The starting design is an antibody Fv, modelled with loops from both its VH and VL chains resting against a bacterial slr1659 superfamily regulator.

Target: MEIKTNEFQAWSVGTEIHLEGAMRLAGSDAYAPIYALMIDVLNKAKSSVTMNLSNLEYLNSSGINMIAKFTIEVRKRESLHLTIKGSDQIPWQNKSLRNLKKLLPELDLLIQ

Starting design: VH: QVQLVQSGAEVKKPGSSVKVSCKASGGSISNLIISWVRQAPGQGLEWMGGITGRSGLTNYAQKFQGRVTITADESSAYMELSSLRSEDTAVYYCATTNEWENTESFAYWGQGTLVTVSS VL: DIQMTQSPSTLSASVGDRVTITCRASQNVFDELAWYQQKPGKAPNLLIYKASNLQTGVPSRFSGSGSGTEFTLTISSLQPDDLATYYCQQEEGPITFGQGTKVEVK

Co-folded model of the target and the binder:
């Protein structure tokens, strides 16, 4: 599954979700196709899901809310493990992504 | 601390194209989002578009879609505006964000490039 | 696109006055708002990011507030150096700027 535009790209391979570029869609309705892609991966996963954000250079408030909503869905399923990959070359990720551990304490956050 | 240095002023005829360069000194653009903002004489600021340094993805304001092309290499970004009209006379700025925040607030600006379109 | 409307378009105030500039967004932009100062012949200078965060090196007399659709830039005590045009900018959607507020010092 994939959604590719000039501004951003979202796709999945197996149990891995990839988001990259600059995502500035206004409102939750605009993010619905990307959220559906992420939920489809979650529904098919047996034990783990990985979200790769290492090339996501900007994410607006509606996009951050989408990620938070997805994290809550992982928490509700109790049998699944979530790993989020980021990059230390994108300094804001180190600060912003740690807040997701409040929603899912078992979250593995890999910033390399 | 990023410093952005732009190419010099240009005088162009209607119907031609202009390409303005923006060199990032003191670092690579691979960790930056470079945006282009223009300002016509006596007017406000107008965002034209930008490019992400890591993924190379571009975003253009609807007004300029089809006329603007933004590209980058390791150290520089470029903005090309085609089919120039007298209304395109403006100072063109490149700008980049405060890299420590998830923001598109422009903490660093180039010095600006005056492009004059006249017959 | 998200339209940003500033008011007033022009204001004139004395040194030491408290100055307030407002910016209204056509839809919710959360805290995704910045303020800039631009002096004649110069590039814009970032004052405030994410609605209320003071950019490094900006005097503490500048402050920002608001969220959602209504935002305010405040200069607590106007100085002669504050003669400039001020712009707001949103980043929730494709970037747009307000039309500007010219501040004149009496």
């Amino acid at each position: 599954m994939e959604i590719k535009t000039n501004e951003f790209q979202a796709w999945s391979v197996g149990t891995e979700i990839h988001l990259e570029g600059a995502m500035r869609l206004a409102g939750s309705d605009a993010y619905a196709p990307i959220y559906a892609l992420m939920i489809d991966v979650l529904n098919k996963a047996k034990s783990s899901v990985t979200m790769n954000l290492s090339n996501l250079e900007y994410l607006n408030s509606s996009g951050i809310n989408m990620i938070a909503k997805f994290t809550i869905e992982v928490r509700k399923r109790e049998s699944l493990h979530l790993t989020i990959k980021g990059s230390d070359q994108i300094p804001w990720q180190n600060k912003s992504l740690r807040n997701l551990k409040k929603l899912l304490p078992e979250l593995d956050l890999l910033i390399q | 601390q990023v410093q952005l240095v732009q190419s010099g002023a240009e005088v162009k005829k209607p119907g031609s194209s202009v390409k303005v360069s923006c060199k990032a000194s003191g670092g690579s653009i691979s960790n930056l989002i470079i945006s282009w903002v223009r300002q016509a004489p006596g007017q406000g600021l107008e965002w034209m578009g930008g490019i992400t340094g890591r993924s190379g993805l571009t975003n253009y304001a609807q007004k300029f879609q089809g006329r603007v092309t933004i590209t980058a290499d390791e150290s520089s970004a470029y903005m090309e505006l085609s089919s120039l009209r007298s209304e395109d006379t403006a100072v063109y700025y490149c700008a980049t964000t405060n890299e420590w925040e998830n923001t598109e607030s422009f903490a660093y600006w180039g010095q600006g490039t005056l492009v004059t379109v006249s017959s | 696109d998200i339209q940003m409307t500033q008011s007033p378009s022009t204001l004139s105030a004395s040194v030491g006055d408290r100055v307030t500039i407002t910016c209204r967004a056509s839809q919710n932009v959360f805290d995704e708002l910045a303020w800039y100062q631009q002096k004649p012949g110069k590039a814009p200078n970032l004052l405030i990011y994410k609605a209320s965060n003071l950019q490094t090196g900006v005097p503490s007399r500048f402050s920002g507030s608001g969220s959602g659709t209504e935002f305010t830039l405040t200069i607590s005590s106007l100085q002669p150096d504050d003669l400039a045009t001020y712009y707001c900018q949103q980043e929730e959607g494709p970037i747009t700027f307000g039309q500007g507020t010219k501040v004149e010092v009496k």

All structures and binding changes here are computed by structure prediction, not measured. Numbering runs sequentially along each chain; binder residues carry VH or VL, and unprefixed residues are the target's.

The second VH loop surrounds Glu57 and lies along Asn6 to Phe8. The third reaches Arg24, Tyr58, Pro91 and Trp92, while VL meets Tyr58 and Asn60 to Ser62. Each mutant is made from the parent sequence, meaning the best design so far.

VH Thr58 makes backbone hydrogen bonds with Asn6 and Glu7, and VL Phe30 rests on Ser61. If VH p.Thr58Val and VL p.Phe30Lys are made, does binding suffer?

Result: Yes, predicted binding suffers badly. No reliable bound arrangement emerges, and neither change can be blamed separately.

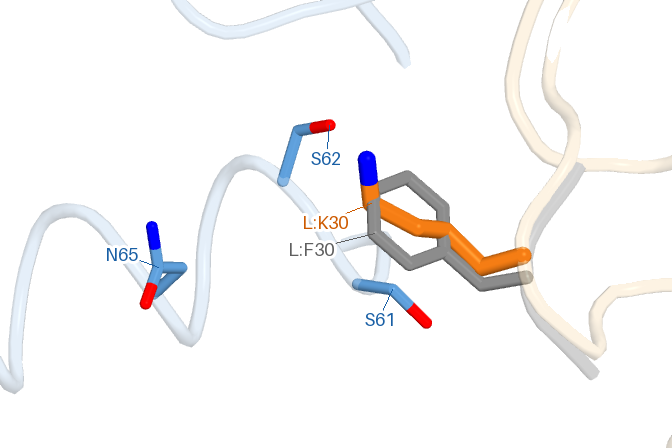
VL p.Phe30Lys, with the old side chain in gray, the new in orange, and target Ser61, Ser62 and Asn65 in blue. Dashes in these pictures mark polar contacts in a single prediction; some don't hold up in repeat predictions, and the text doesn't count them.

VH Leu57 lies against Asn6, Glu7, Phe8 and Glu20, while VH Glu99 grazes Pro91 and Trp92. Suppose VH p.Leu57Phe and VH p.Glu99Pro are swapped in. Is that an upgrade?

Result: Yes, a predicted upgrade, and this becomes the parent sequence. The phenyl ring also reaches Gln9 and Gly21, although VH Thr52 loses Gly21. The proline only skims the target. Broader packing or a stiffer loop could be responsible.

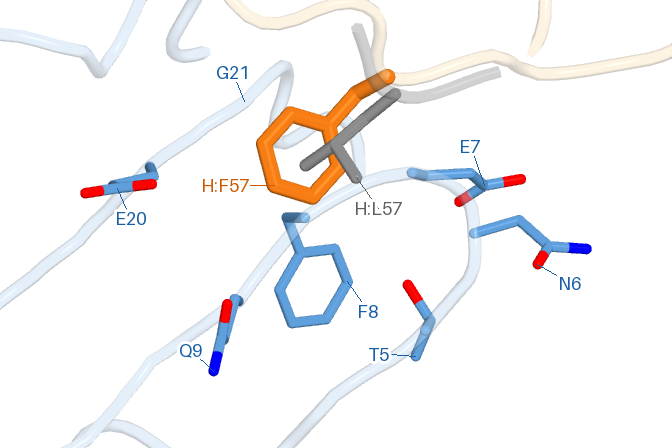
VH p.Leu57Phe beside target Thr5 to Gln9, Glu20 and Gly21.

VL Glu32 presses on Ser61 and hydrogen-bonds to its backbone and side chain. Does VL p.Glu32Asp disrupt association?

Result: No, modelled association is promoted, and the change is kept. Aspartate preserves those bonds. VL Glu91 gains packing on Tyr58, and VL Glu92 reaches Ala26 and trades a bond to the Ser62 backbone for one to Asn60. A shorter side chain may let the neighbouring loop settle closer.

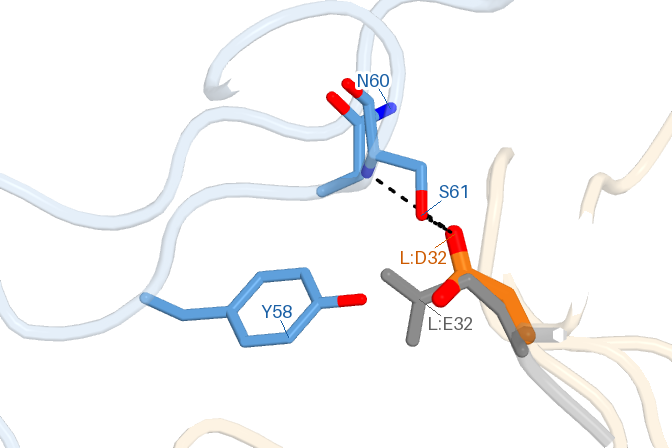
VL p.Glu32Asp beside target Tyr58, Asn60 and Ser61.

VH Thr58 now bonds to Asn6, backbone to backbone. How does VH p.Thr58His rate as a modification?

Result: Neutral, most likely, by prediction, so threonine stays. Histidine adds packing on Asn6 and a backbone bond to Glu7, while VH Gly53 loses its bond to Glu57. The gains and loss may cancel.

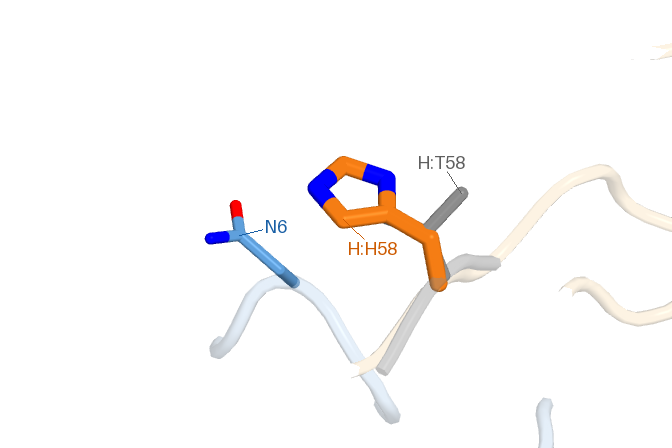
VH p.Thr58His beside target Asn6.

VH Phe57 covers Asn6 to Gln9, Glu20 and Gly21. VH Pro99 touches Pro91 and bonds to the Trp92 backbone; VH Asn102 touches Trp92 and bonds to the Leu59 backbone. Is the mutant with VH p.Phe57Arg, VH p.Pro99Leu and VH p.Asn102Tyr a stronger binder?

Result: No, it is predicted to be far weaker and cannot be placed dependably on the target. The cause is unresolved among these changes.

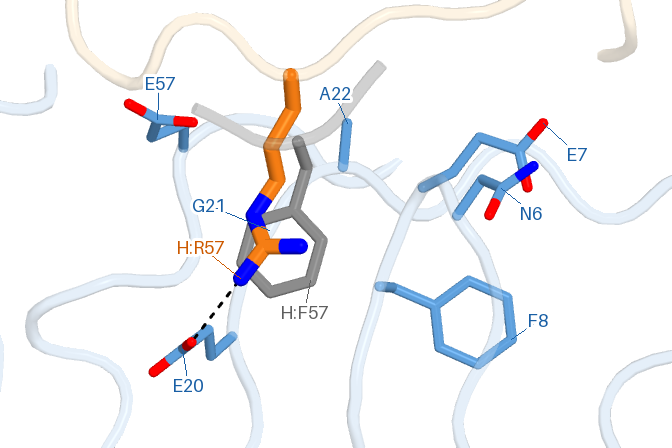
VH p.Phe57Arg near target Asn6 to Phe8, Glu20 to Ala22 and Glu57.

VH Pro99 still meets Pro91 and the Trp92 backbone. What is the effect of VH p.Pro99Tyr?

Result: Negative, as computed. Tyrosine keeps the Pro91 contact but loses the backbone bond, and VH Thr52 regains Gly21. A bulky ring may fit this part of the loop poorly.

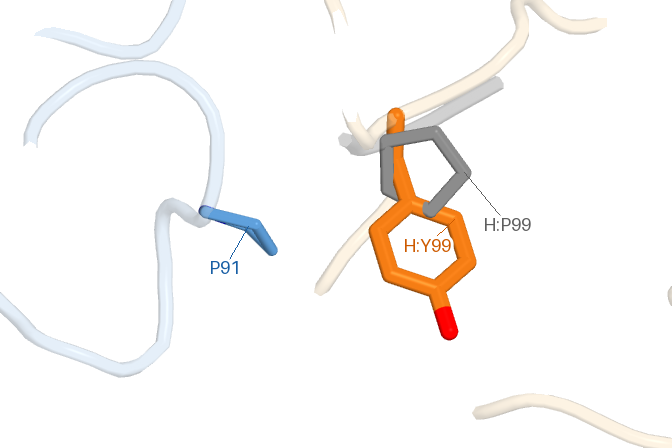
VH p.Pro99Tyr beside target Pro91.

The VH Gly53 backbone bonds to Glu57, and VH Asn102 meets Leu59 and Trp92. If VH p.Gly53Ser and VH p.Asn102Trp are made, does binding suffer?

Result: Yes, predicted binding falls sharply. Tryptophan keeps the old contacts and adds Ile64, but serine hardly meets Glu57. VH Arg54 loses its backbone bond to Glu57 and its packing on Ile90, and VH Pro99 leaves Pro91. Added bulk at either site may displace the loops.

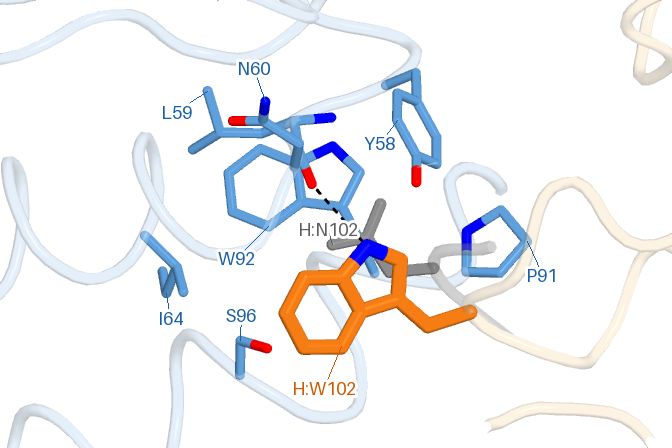
VH p.Asn102Trp among target Tyr58 to Asn60, Ile64, Pro91 and Trp92.

VH Trp100 rests on Pro91. VL Glu92 touches Ala26 and hydrogen-bonds along Asn60 to Ser62. Suppose VH p.Trp100Ser and VL p.Glu92Ser are introduced. Is that an upgrade?

Result: No, a predicted downgrade. VH Ser100 only brushes Pro91 and Trp92, VH Pro99 loses its hold on both, and VL Ser92 keeps just its backbone bond to Asn60. Serine is probably too short at one site or both. A carboxylate also suits the start of a helix, as at Ser61, where backbone amides need partners.

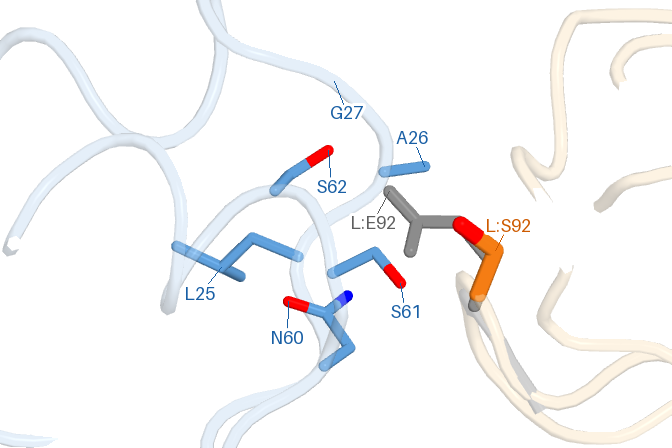
VL p.Glu92Ser beside target Leu25 to Gly27 and Asn60 to Ser62.

VH Phe57 spans Asn6 to Gln9, Glu20 and Gly21, VH Pro99 meets Pro91 and Trp92, and VL Asp32 bonds to Ser61. Do VH p.Phe57Leu, VH p.Pro99Ser and VL p.Asp32Val make a stronger binder?

Result: Yes, stronger by prediction, and this becomes the parent sequence. Leucine covers Asn6 to Gln9, serine lies against Gln89 and Pro91, and valine merely grazes Tyr58 and Ser61. VH Asn102 gains packing and a hydrogen bond with Asn94, and VH Thr52 regains Gly21, though some VH bonds to Glu57 and Ser87 disappear. A better seating of the third VH loop may outweigh the losses, but no single change can take the credit.

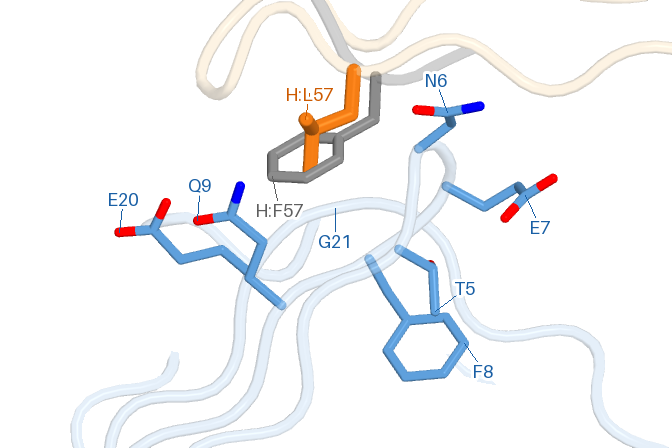
VH p.Phe57Leu beside target Thr5 to Gln9, Glu20 and Gly21.

VH Thr52 sits against Gly21 and Glu57. Does VH p.Thr52Val disrupt association?

Result: Yes, modelled association is severely disrupted, with no trustworthy complex. Valine has nearly threonine's shape, which suggests that the hydroxyl matters beside the charged Glu57.

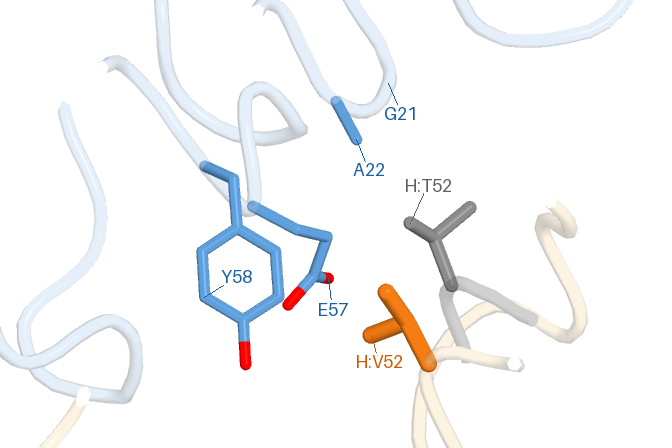
VH p.Thr52Val beside target Gly21, Ala22, Glu57 and Tyr58.

VL Pro94 makes only glancing contact with Arg24. How does VL p.Pro94Arg rate?

Result: Very harmful, the prediction suggests, despite a new salt bridge to Glu7. VH Ser99 loses Gln89 and VH Asn102 loses Asn94. Proline may hold a useful loop shape, or arginine may shift how the binder sits.

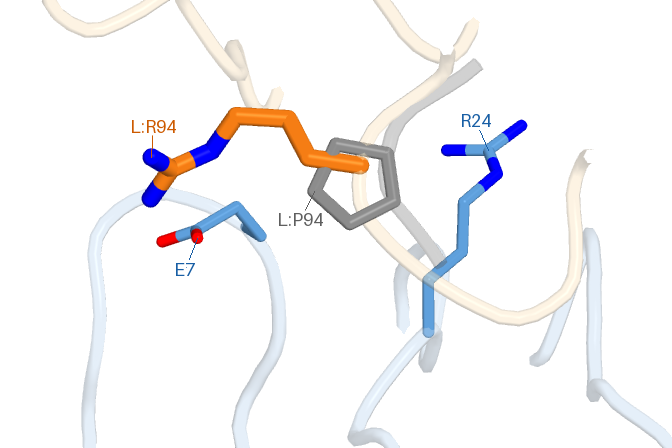
VL p.Pro94Arg beside target Glu7 and Arg24.

VL Glu91 forms a salt bridge with Arg24 and a backbone bond to Tyr58, while VL Glu92 bonds along Asn60 to Ser62. What, briefly, is the effect of VL p.Glu91Tyr with VL p.Glu92Leu?

Result: Strongly negative, as computed, leaving no credible docking. Losing the carboxylates plausibly deprives this polar patch of partners, although their separate shares are unknown.

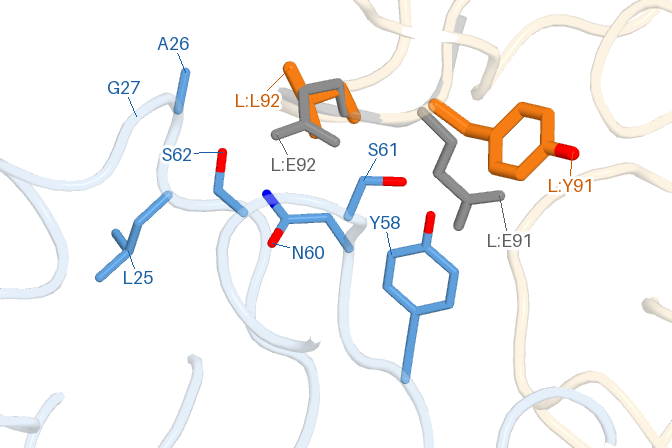
VL p.Glu91Tyr and VL p.Glu92Leu laid onto the parent's pose, near target Leu25 to Gly27, Tyr58 and Asn60 to Ser62.

VH Thr58 bonds to the Asn6 backbone, and VH Asn59 leans on Glu7. If VH p.Thr58Ile and VH p.Asn59Trp are made, does binding suffer?

Result: Yes, it is expected to suffer greatly, and the binder's placement becomes uncertain. Larger, greasier side chains may disturb this polar edge, but neither is tested alone.

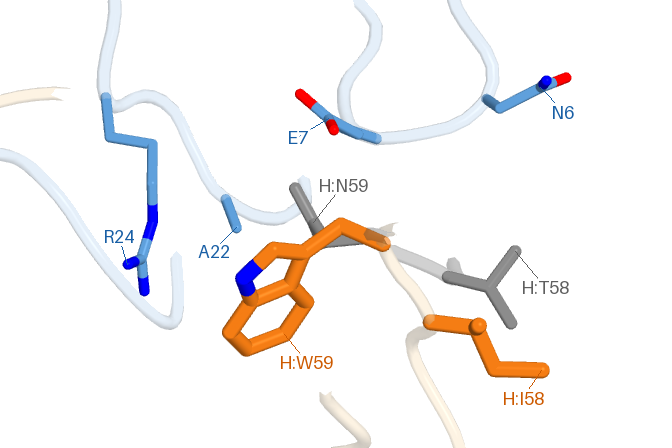
VH p.Thr58Ile and VH p.Asn59Trp near target Asn6, Glu7, Ala22 and Arg24.

VH Thr52 still touches Gly21 and Glu57. Suppose VH p.Thr52Ile is swapped in. Is that an upgrade?

Result: No, a large predicted downgrade, without a dependable bound structure. Like valine, isoleucine keeps the branching and lacks the hydroxyl, again pointing to a need for polarity.

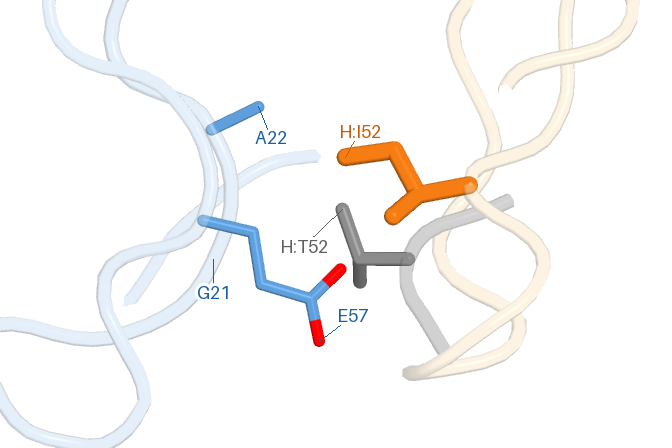
VH p.Thr52Ile beside target Gly21, Ala22 and Glu57.

VH Thr103 scarcely reaches Pro91. Does VH p.Thr103Val disrupt association?

Result: No, computed association is essentially unaffected, and the parent sequence stands. Valine stays equally peripheral, which may explain the tolerance. VH Gly53 regains its Glu57 bond and VH Asn102 meets Pro91, without evident benefit.

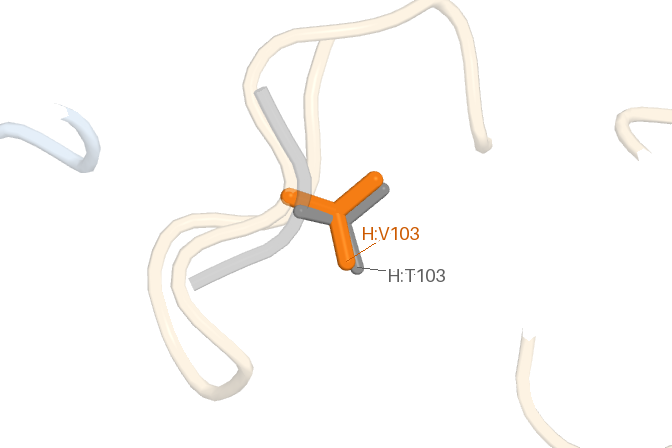
VH p.Thr103Val, with no target residue close enough to be drawn.

The best design is the mutant that combines VH Leu57, VH Ser99 and VL Val32. Its net changes from the start are VH p.Glu99Ser and VL p.Glu32Val, and it is predicted to bind far better, with a confidently modelled interface.

Final design: VH: QVQLVQSGAEVKKPGSSVKVSCKASGGSISNLIISWVRQAPGQGLEWMGGITGRSGLTNYAQKFQGRVTITADESSAYMELSSLRSEDTAVYYCATTNSWENTESFAYWGQGTLVTVSS VL: DIQMTQSPSTLSASVGDRVTITCRASQNVFDVLAWYQQKPGKAPNLLIYKASNLQTGVPSRFSGSGSGTEFTLTISSLQPDDLATYYCQQEEGPITFGQGTKVEVK

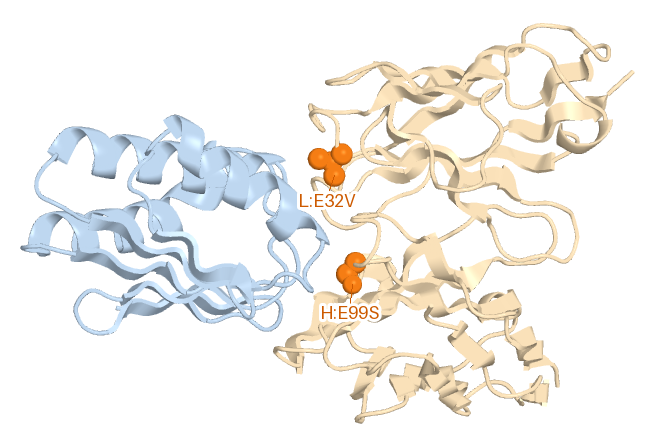
The final complex, with the target pale blue, the binder pale orange and side chains that differ from the start as orange spheres.

The predictions favor a polar setting for Glu57, supplied by VH Thr52, VH Arg54 and VH Ser55, and leucine or phenylalanine at VH 57 over Asn6 to Gln9. They favor glutamates at VL 91 and VL 92, facing Arg24 and Asn60 to Ser62, though that evidence comes from combined changes. The better designs have a compact residue at VH 99 beside Pro91, retain VH Trp100 and VH Asn102, and carry something shorter than glutamate at VL 32, where hydrogen bonding appears dispensable.

They argue against valine or isoleucine at VH 52, tyrosine at VH 99 and arginine at VL 94. Less certainly, they discourage added bulk at VH 53, VH 59 and VH 102, and aliphatic side chains at VH 58. A new salt bridge or packing contact is no assurance of better predicted binding when contacts elsewhere give way.